The binder covers a patch of helices and adjoining loops on a conserved phage C-terminal domain-containing protein from Streptococcus. It is a 65-residue minibinder that meets this surface mainly through the first of its two helices. No binding was measured, and every structure and outcome here is a computed prediction.

Target sequence: NTVLELEKVQTNKIDINDTDNNNIKSICQEVITYLNQVTKKNFNKNTASHHKYIKARLKEGYELKDFKHVVNVMAATWMGTDYERYLQPQTLFGNKFDSYLNRSIPKNIRSFASAVDERLGF

Starting binder sequence: SKEEIKEKLRILGIRGQAALNTVEMLEKKAKEEKSVSKEAKEKLFNIKKELIEIVKEAMELSKML

In silico complex, binder last:
Amino acid sequence: NTVLELEKVQTNKIDINDTDNNNIKSICQEVITYLNQVTKKNFNKNTASHHKYIKARLKEGYELKDFKHVVNVMAATWMGTDYERYLQPQTLFGNKFDSYLNRSIPKNIRSFASAVDERLGF
Amino acid sequence: SKEEIKEKLRILGIRGQAALNTVEMLEKKAKEEKSVSKEAKEKLFNIKKELIEIVKEAMELSKML
């Protein structure tokens, strides 16, 4: 453990930026991949403009689970409606992110009545 | 894995909800369109009821896991 910590300190001076950048990039890619998976869209997971919005929210202290929740709640709300076109990174992860994060998944009485625990259902 | 199955069922539920959103919009349009027969409106309503049950069962299975 002590030897590993010393190696981390020496390596971290060289690799801290690379390791942190790779971790942040990985989170951004996973968020875009999840958005595509849920909505059947095909946003490029490597596009810098898409990552820009996600990085901004990460700097504010939000986590991967928060991005997935926003995708879940807004896809359930907007897919199949005229608002489906707004299911894109700049909208979901932009300046209204916290507002979307605090929304509930739309009630479909039978679909969501059995999801009393919001973490299990959505 | 069990977690993978659970996540895929969650996504299936969201996509089912999307289909329900579409059917609800079609019901509104059908009420406004006089050329849509009563029989067509009844069939659309039955499709909606079947979708609700499918989404319900998918969500229940996800919760069981």

Each round makes replacements in the binder and compares the result with the reference, the best design up to that point.

Round 1 replaces E to A at position 7, I to V at position 14 and V to T at position 55. Binder E7 rests against target Y34, I14 sits among target V38, N72, A75 and A76, and V55 makes no lasting contact. The set seems to hurt predicted binding and is not kept. The variant cannot be placed reliably on the target. Shortening E7 may remove useful contact with Y34, but the three effects cannot be separated.

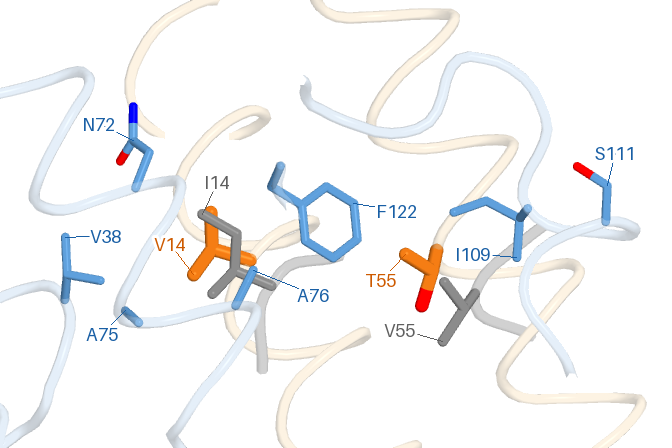
I to V at position 14 and V to T at position 55, with target residues including V38, N72, A75 and A76; old side chains are gray, new ones orange and target residues blue. These views use one predicted model apiece and draw its polar contacts as dashes; the discussion ignores those that don't recur across predictions.

Round 2 makes I to L at position 11, Q to G at position 17 and A to L at position 18. The original residues touch target Y34, Q37 and V38 (I11), A76 (Q17) and M79 (A18). The combination is strongly unfavorable for predicted binding and is discarded. No dependable binding mode emerges. Leucine may crowd position 18 or fit position 11 poorly, and glycine tends to weaken a helix.

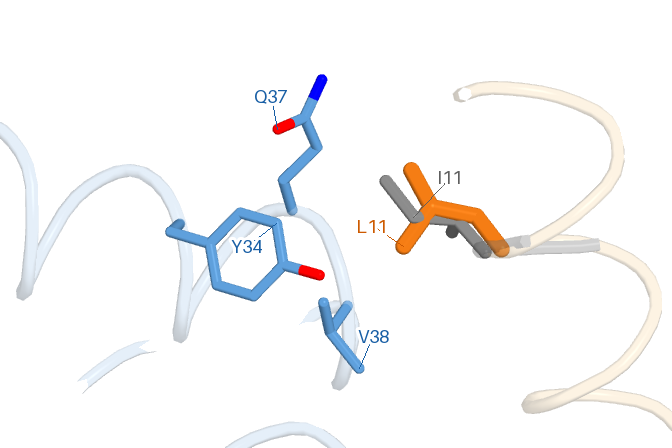
I to L at position 11, overlaid on the reference pose, with target Y34, Q37 and V38.

Round 3 pairs A to F at position 18, which lies against target M79, with K to E at position 56, away from the interface. In terms of modelled binding, this is a large step backward from the reference. The binder's placement becomes uncertain, plausibly because an aromatic ring cannot fit the space that a methyl group occupies.

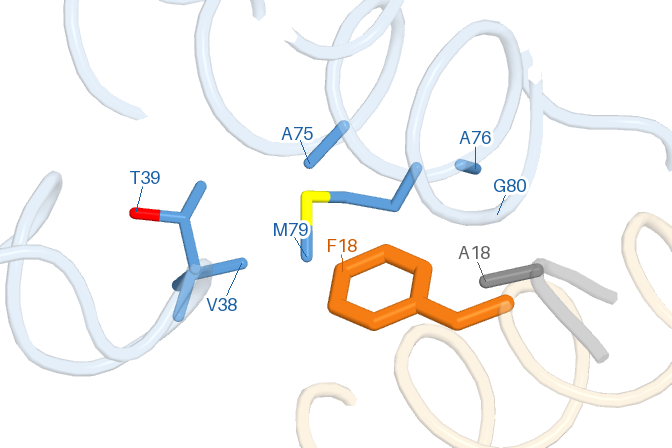
A to F at position 18, with target residues including A75, A76, M79 and G80.

Round 4 combines I to L at position 14, beside target V38, N72, A75 and A76, with A to F at position 18, beside target M79. If both are applied, binding is expected to fall sharply, so the starting design remains the reference. Again no reliable complex forms. The recurring enlargement of position 18 suggests crowding, leaving the effect of leucine unknown.

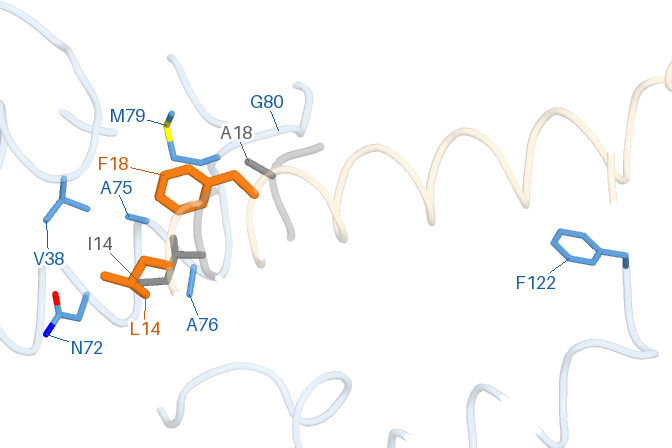
I to L at position 14 and A to F at position 18, with target residues including V38, N72, A76 and M79.

Round 5 makes R to Q at position 15, A to G at position 18 and S to K at position 62. Binder R15 hydrogen-bonds to the backbone of target Q37 and lies against the similarly charged K40. A18 touches target M79, and S62 has no regular partner. The set seems to help predicted binding and becomes the reference. In a shifted pose, binder Q15 bonds to the backbones of both Q37 and V38 while still touching K40, G18 grazes target M79 and G80, and binder K48 reaches target F112. K62 stays clear. Relief of charge repulsion and extra room at position 18 are both plausible contributors.

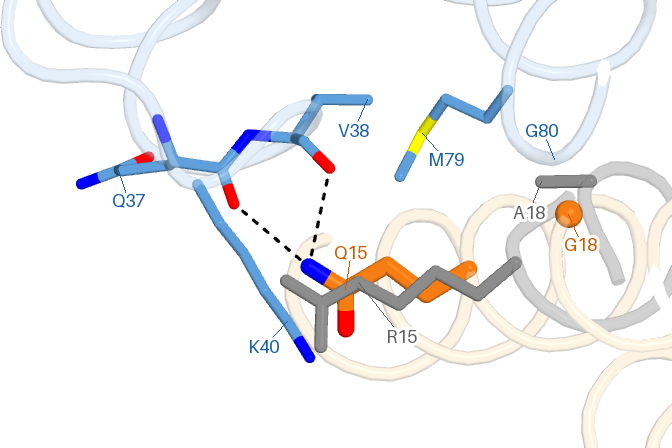
R to Q at position 15 and A to G at position 18, with target Q37, V38, K40, M79 and G80.

Round 6 makes T to K at position 22, E to Q at position 24 and K to E at position 56. Only T22 engages the target, through a hydrogen bond to the G80 backbone. The combination is favorable for predicted binding and is carried forward. Binder K22 leans on G80 without that bond, while Q24 and E56 stay off the target. The pose moves, and binder E50 forms a salt bridge with target K40. Binder Q17 and N21 lose their contact and hydrogen bond, respectively, with target A76, and K48 leaves target F112. These mixed changes do not clearly explain the gain.

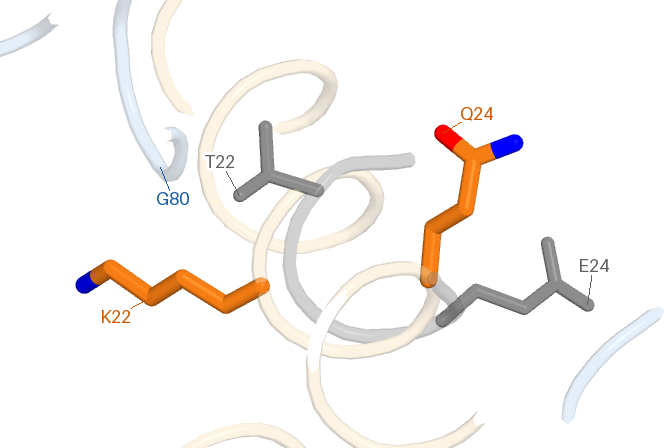
T to K at position 22 and E to Q at position 24, with the earlier binder overlaid on the new pose and target G80 drawn.

Round 7 makes I to L at position 14, G to L at position 18 and I to L at position 52. Binder I14 now touches target I109 as well as its earlier partners, G18 skims target M79 and G80, and I52 brushes target F122. For computed binding, the variant falls far behind the reference and is dropped. It has no well-defined position on the target, consistent with too little room for bulk at position 18.

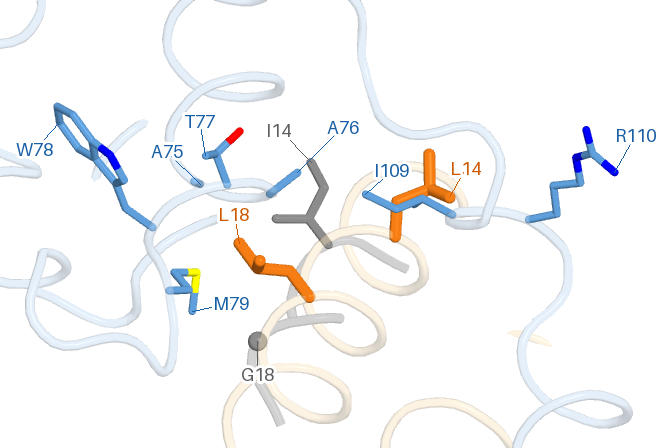
I to L at position 14 and G to L at position 18, overlaid on the reference pose, with target residues including A75, A76 and M79.

Round 8 makes I to V at position 11 and N to F at position 21. Binder I11 contacts target Y34, Q37 and V38, while N21 hydrogen-bonds to the target M79 backbone and lies along G80 and T81. With both applied, predicted binding drops steeply, and neither is retained. The complex cannot be modelled with confidence. Valine offers less nonpolar surface, and a phenyl ring cannot supply asparagine's hydrogen bond, so either could be responsible.

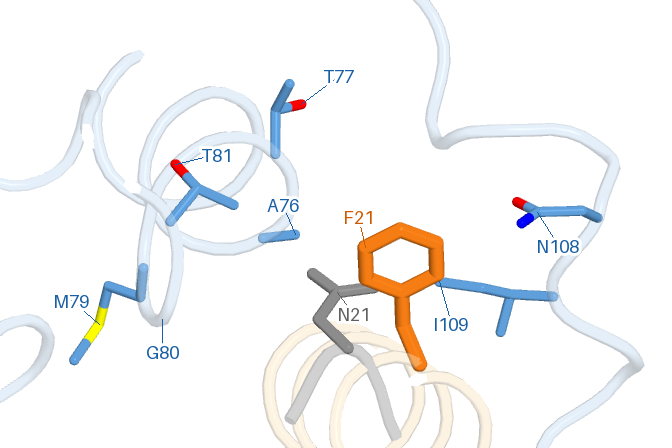
N to F at position 21, with target residues including A76, M79, G80 and T81.

Round 9 combines I to V at position 11, against target Y34, Q37 and V38, with I to D at position 14, against target V38, N72, A75, A76 and I109. The pair seems to hurt predicted binding severely and is set aside. No trustworthy pose results. Burying a carboxylate among mostly nonpolar residues is probably costly, and the shorter residue 11 may add to the loss.

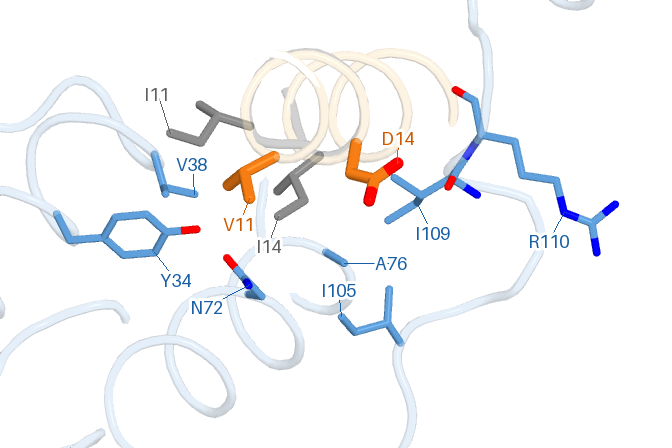
I to D at position 14 and I to V at position 11, overlaid on the reference pose, with target residues including Y34, V38, N72 and A76.

Round 10 makes I to V at position 14 and I to V at position 52. Binder I14 occupies the same site between target V38 and I109, and I52 only grazes target F122. The pair is favorable for predicted binding and becomes the reference. V14 releases I109 but keeps its other partners, and V52 leaves the target. Binder Q17 again touches target A76, and N21 regains its bond to that residue's backbone, although binder Q15 and E50 lose target K40. Valine may let the helix settle closer to A76. It also appears in round 1, so any benefit may depend on the accompanying residues.

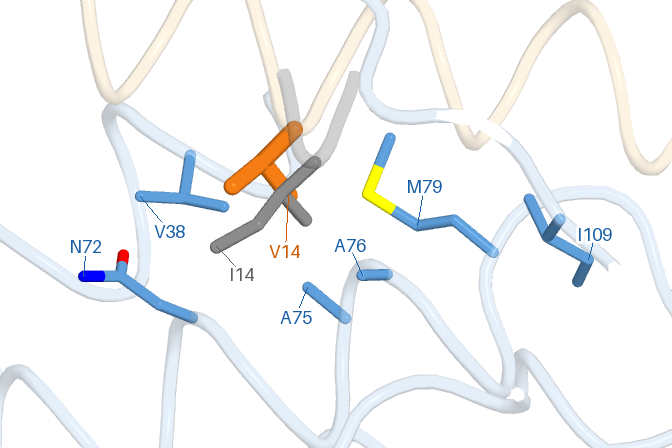
I to V at position 14, with target V38, N72, A75, A76, M79 and I109.

Round 11 makes L to I at position 12, I to V at position 54 and K to M at position 62. Binder L12 lightly touches target F112, I54 rests on it, and K62 is free. In terms of predicted binding, this is a step backward, and the reference stands. The pose shifts, and none of the new residues holds a target contact. Losing nonpolar cover of the F112 ring is a likely cause.

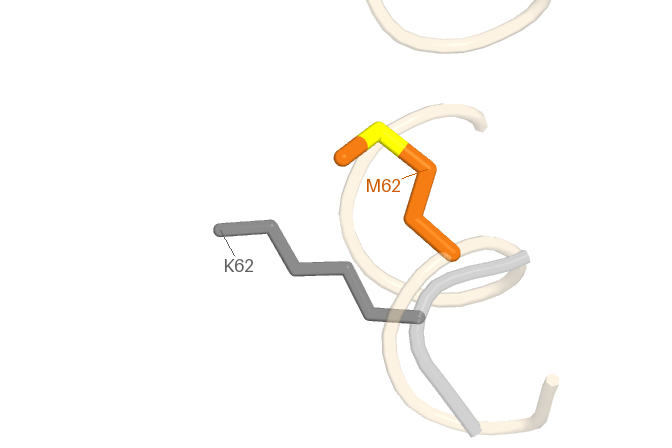
K to M at position 62, with the earlier binder overlaid on the new pose and no target residue near enough to draw.

Round 12 makes E to Q at position 27 and M to L at position 59, neither of which regularly meets the target. If they are applied, predicted binding stays about flat, and the reference is unchanged. Both new residues also remain outside the interface, which probably accounts for the similar result.

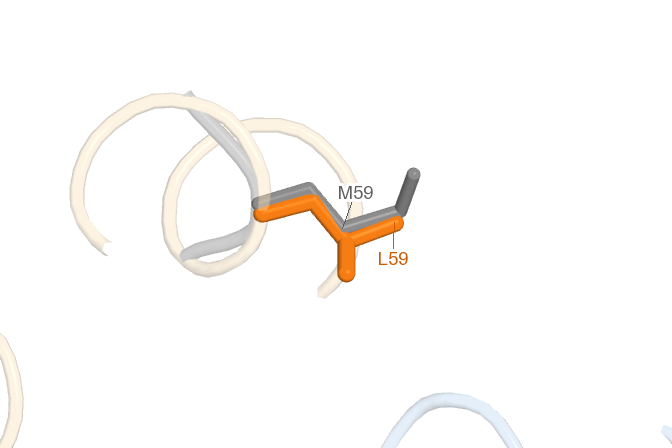
M to L at position 59, with the earlier binder overlaid on the new pose and no target residue near enough to draw.

Round 13 pairs M to G at position 25, which brushes target G80, T81 and D82, with M to L at position 59, off the interface. The pair seems to hurt predicted binding and is not kept. G25 loses the loop, and in a shifted pose L59 meets target I109, while binder E7 leaves target K68 and I11 leaves target Q37. Because L59 is tolerated in round 12, glycine is the likelier cause, through lost contact or a looser helix.

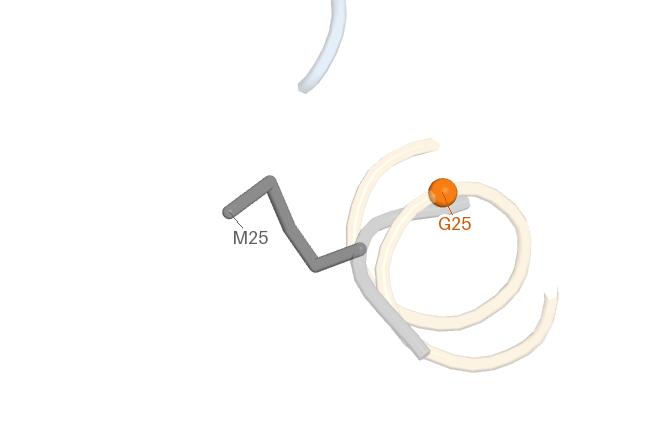
M to G at position 25, with the earlier binder overlaid on the new pose and no target residue near enough to draw.

Round 14 makes Q to T at position 15, N to D at position 21 and I to E at position 54. Binder Q15 bonds to the target backbone at Q37 and V38, N21 does so at A76 and M79, and I54 touches target F112. The set is strongly unfavorable for predicted binding and is discarded. Its placement is unresolved. Threonine may be too short, aspartate cannot donate hydrogen bonds to backbone carbonyls, and glutamate suits an aromatic partner poorly.

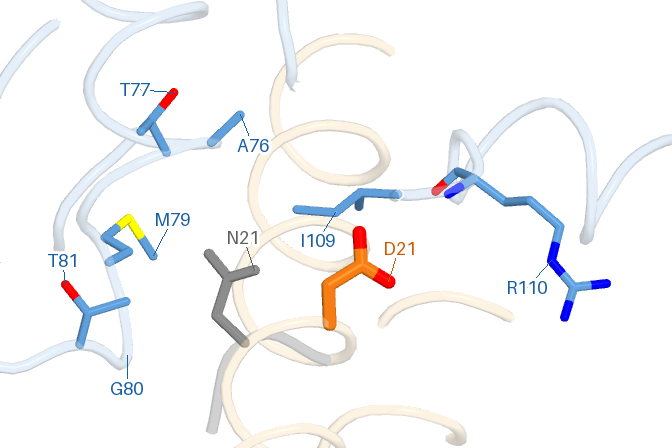
N to D at position 21, overlaid on the reference pose, with target residues including A76, M79, G80 and T81.

Round 15 makes Q to R at position 15, which bonds to the target Q37 and V38 backbones, and L to N at position 20, which grazes target R110. For modelled binding, this is a step back from the reference, which is retained. R15 keeps only the Q37 bond and again brings positive charge against target K40, while N20 makes no lasting contact. Binder E50 recovers its salt bridge with K40, apparently without compensating. Together with round 5, this suggests a preference for glutamine, though neither round isolates it.

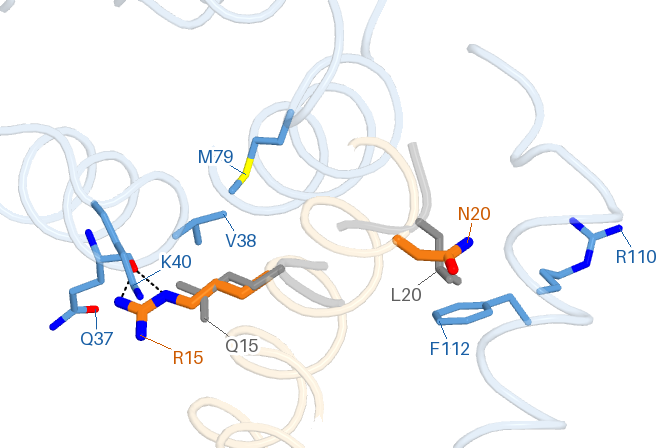
Q to R at position 15 and L to N at position 20, with target residues including Q37, V38, K40 and R110.

Round 16 makes L to F at position 12, Q to S at position 15 and M to Q at position 25. Binder L12 skims target F112, Q15 bonds to the target Q37 and V38 backbones, and M25 brushes the target loop from G80 to D82. With these applied, binding is expected to go down greatly, and the variant is dropped. No clear pose is obtained. Serine, like threonine, may fall short of the backbone, and phenylalanine could add crowding.

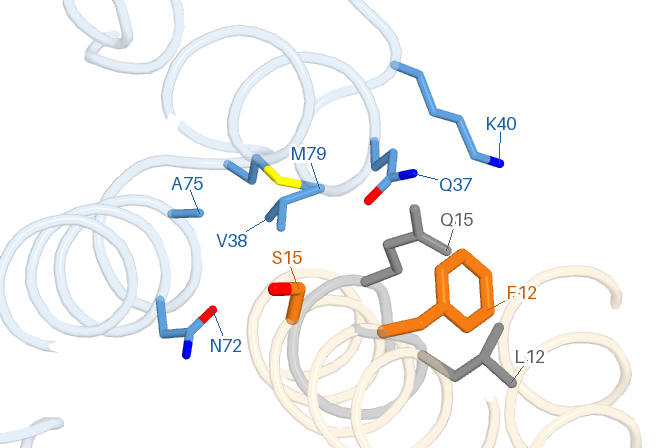
Q to S at position 15 and L to F at position 12, overlaid on the reference pose, with target residues including Q37, V38 and K40.

Round 17 makes N to D at position 21, I to V at position 54 and M to L at position 59. Binder N21 bonds to the target A76 and M79 backbones, I54 lies on target F112, and M59 is unengaged. The set seems to hurt predicted binding greatly and is not kept. The binder has no reliable placement. Variants carrying V54 or L59 retain a pose in earlier rounds, which points toward aspartate and the loss of the amide's hydrogen bonds.

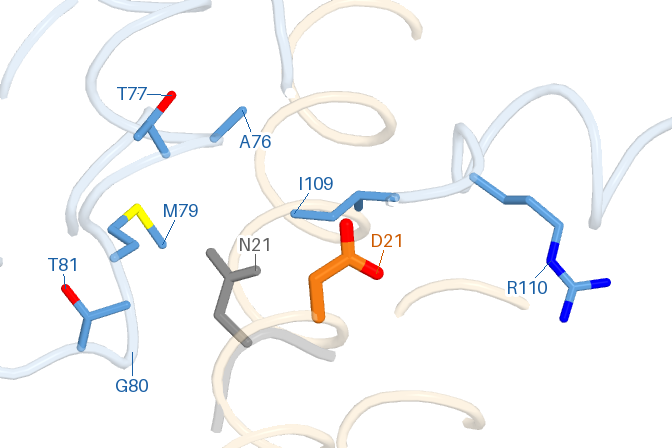
N to D at position 21, overlaid on the reference pose, with target residues including A76, T77, M79 and G80.

The best design overall comes from round 10 and carries the replacements of rounds 5, 6 and 10. It is predicted to bind far better than the starting design, and its interface is modelled with confidence.

Final binder sequence: SKEEIKEKLRILGVQGQGALNKVQMLEKKAKEEKSVSKEAKEKLFNIKKELVEIVEEAMELKKML

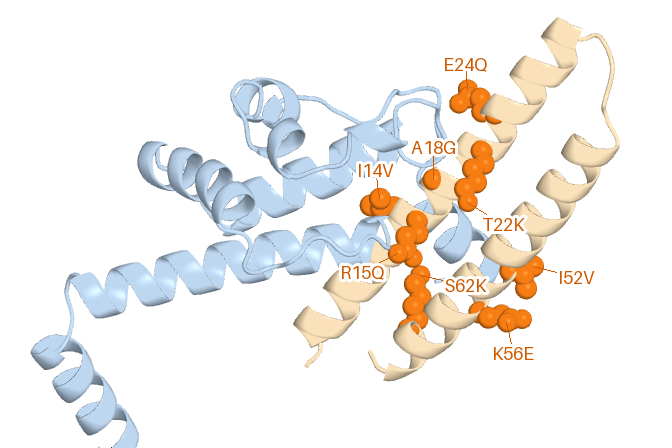
The whole final complex, with the target pale blue, the binder pale orange and side chains that differ from the start as orange spheres.

The predictions favor a first helix with a compact nonpolar core: isoleucine at binder position 11 against target Y34, Q37 and V38, and valine or isoleucine at position 14 against target V38, N72, A75 and A76. They favor neutral amides facing the target backbone, with binder Q15 bonding to Q37 and V38 and binder N21 to A76 and M79. Binder position 18, beside target M79, appears to need glycine or alanine. Around this core, binder E7 touches target Y34 and forms a salt bridge with K68, while binder R10 meets target N72, Q17 meets A76 and I109, and K22 meets G80. The second helix contributes nonpolar I54 against target F112.

The predictions disfavor bulk at binder position 18, charge at 14, arginine or short side chains at 15, loss of the amide at 21, glycine at 25, and substitutes for isoleucine at 11 and 54. Because every round combines replacements, each of these preferences remains an inference.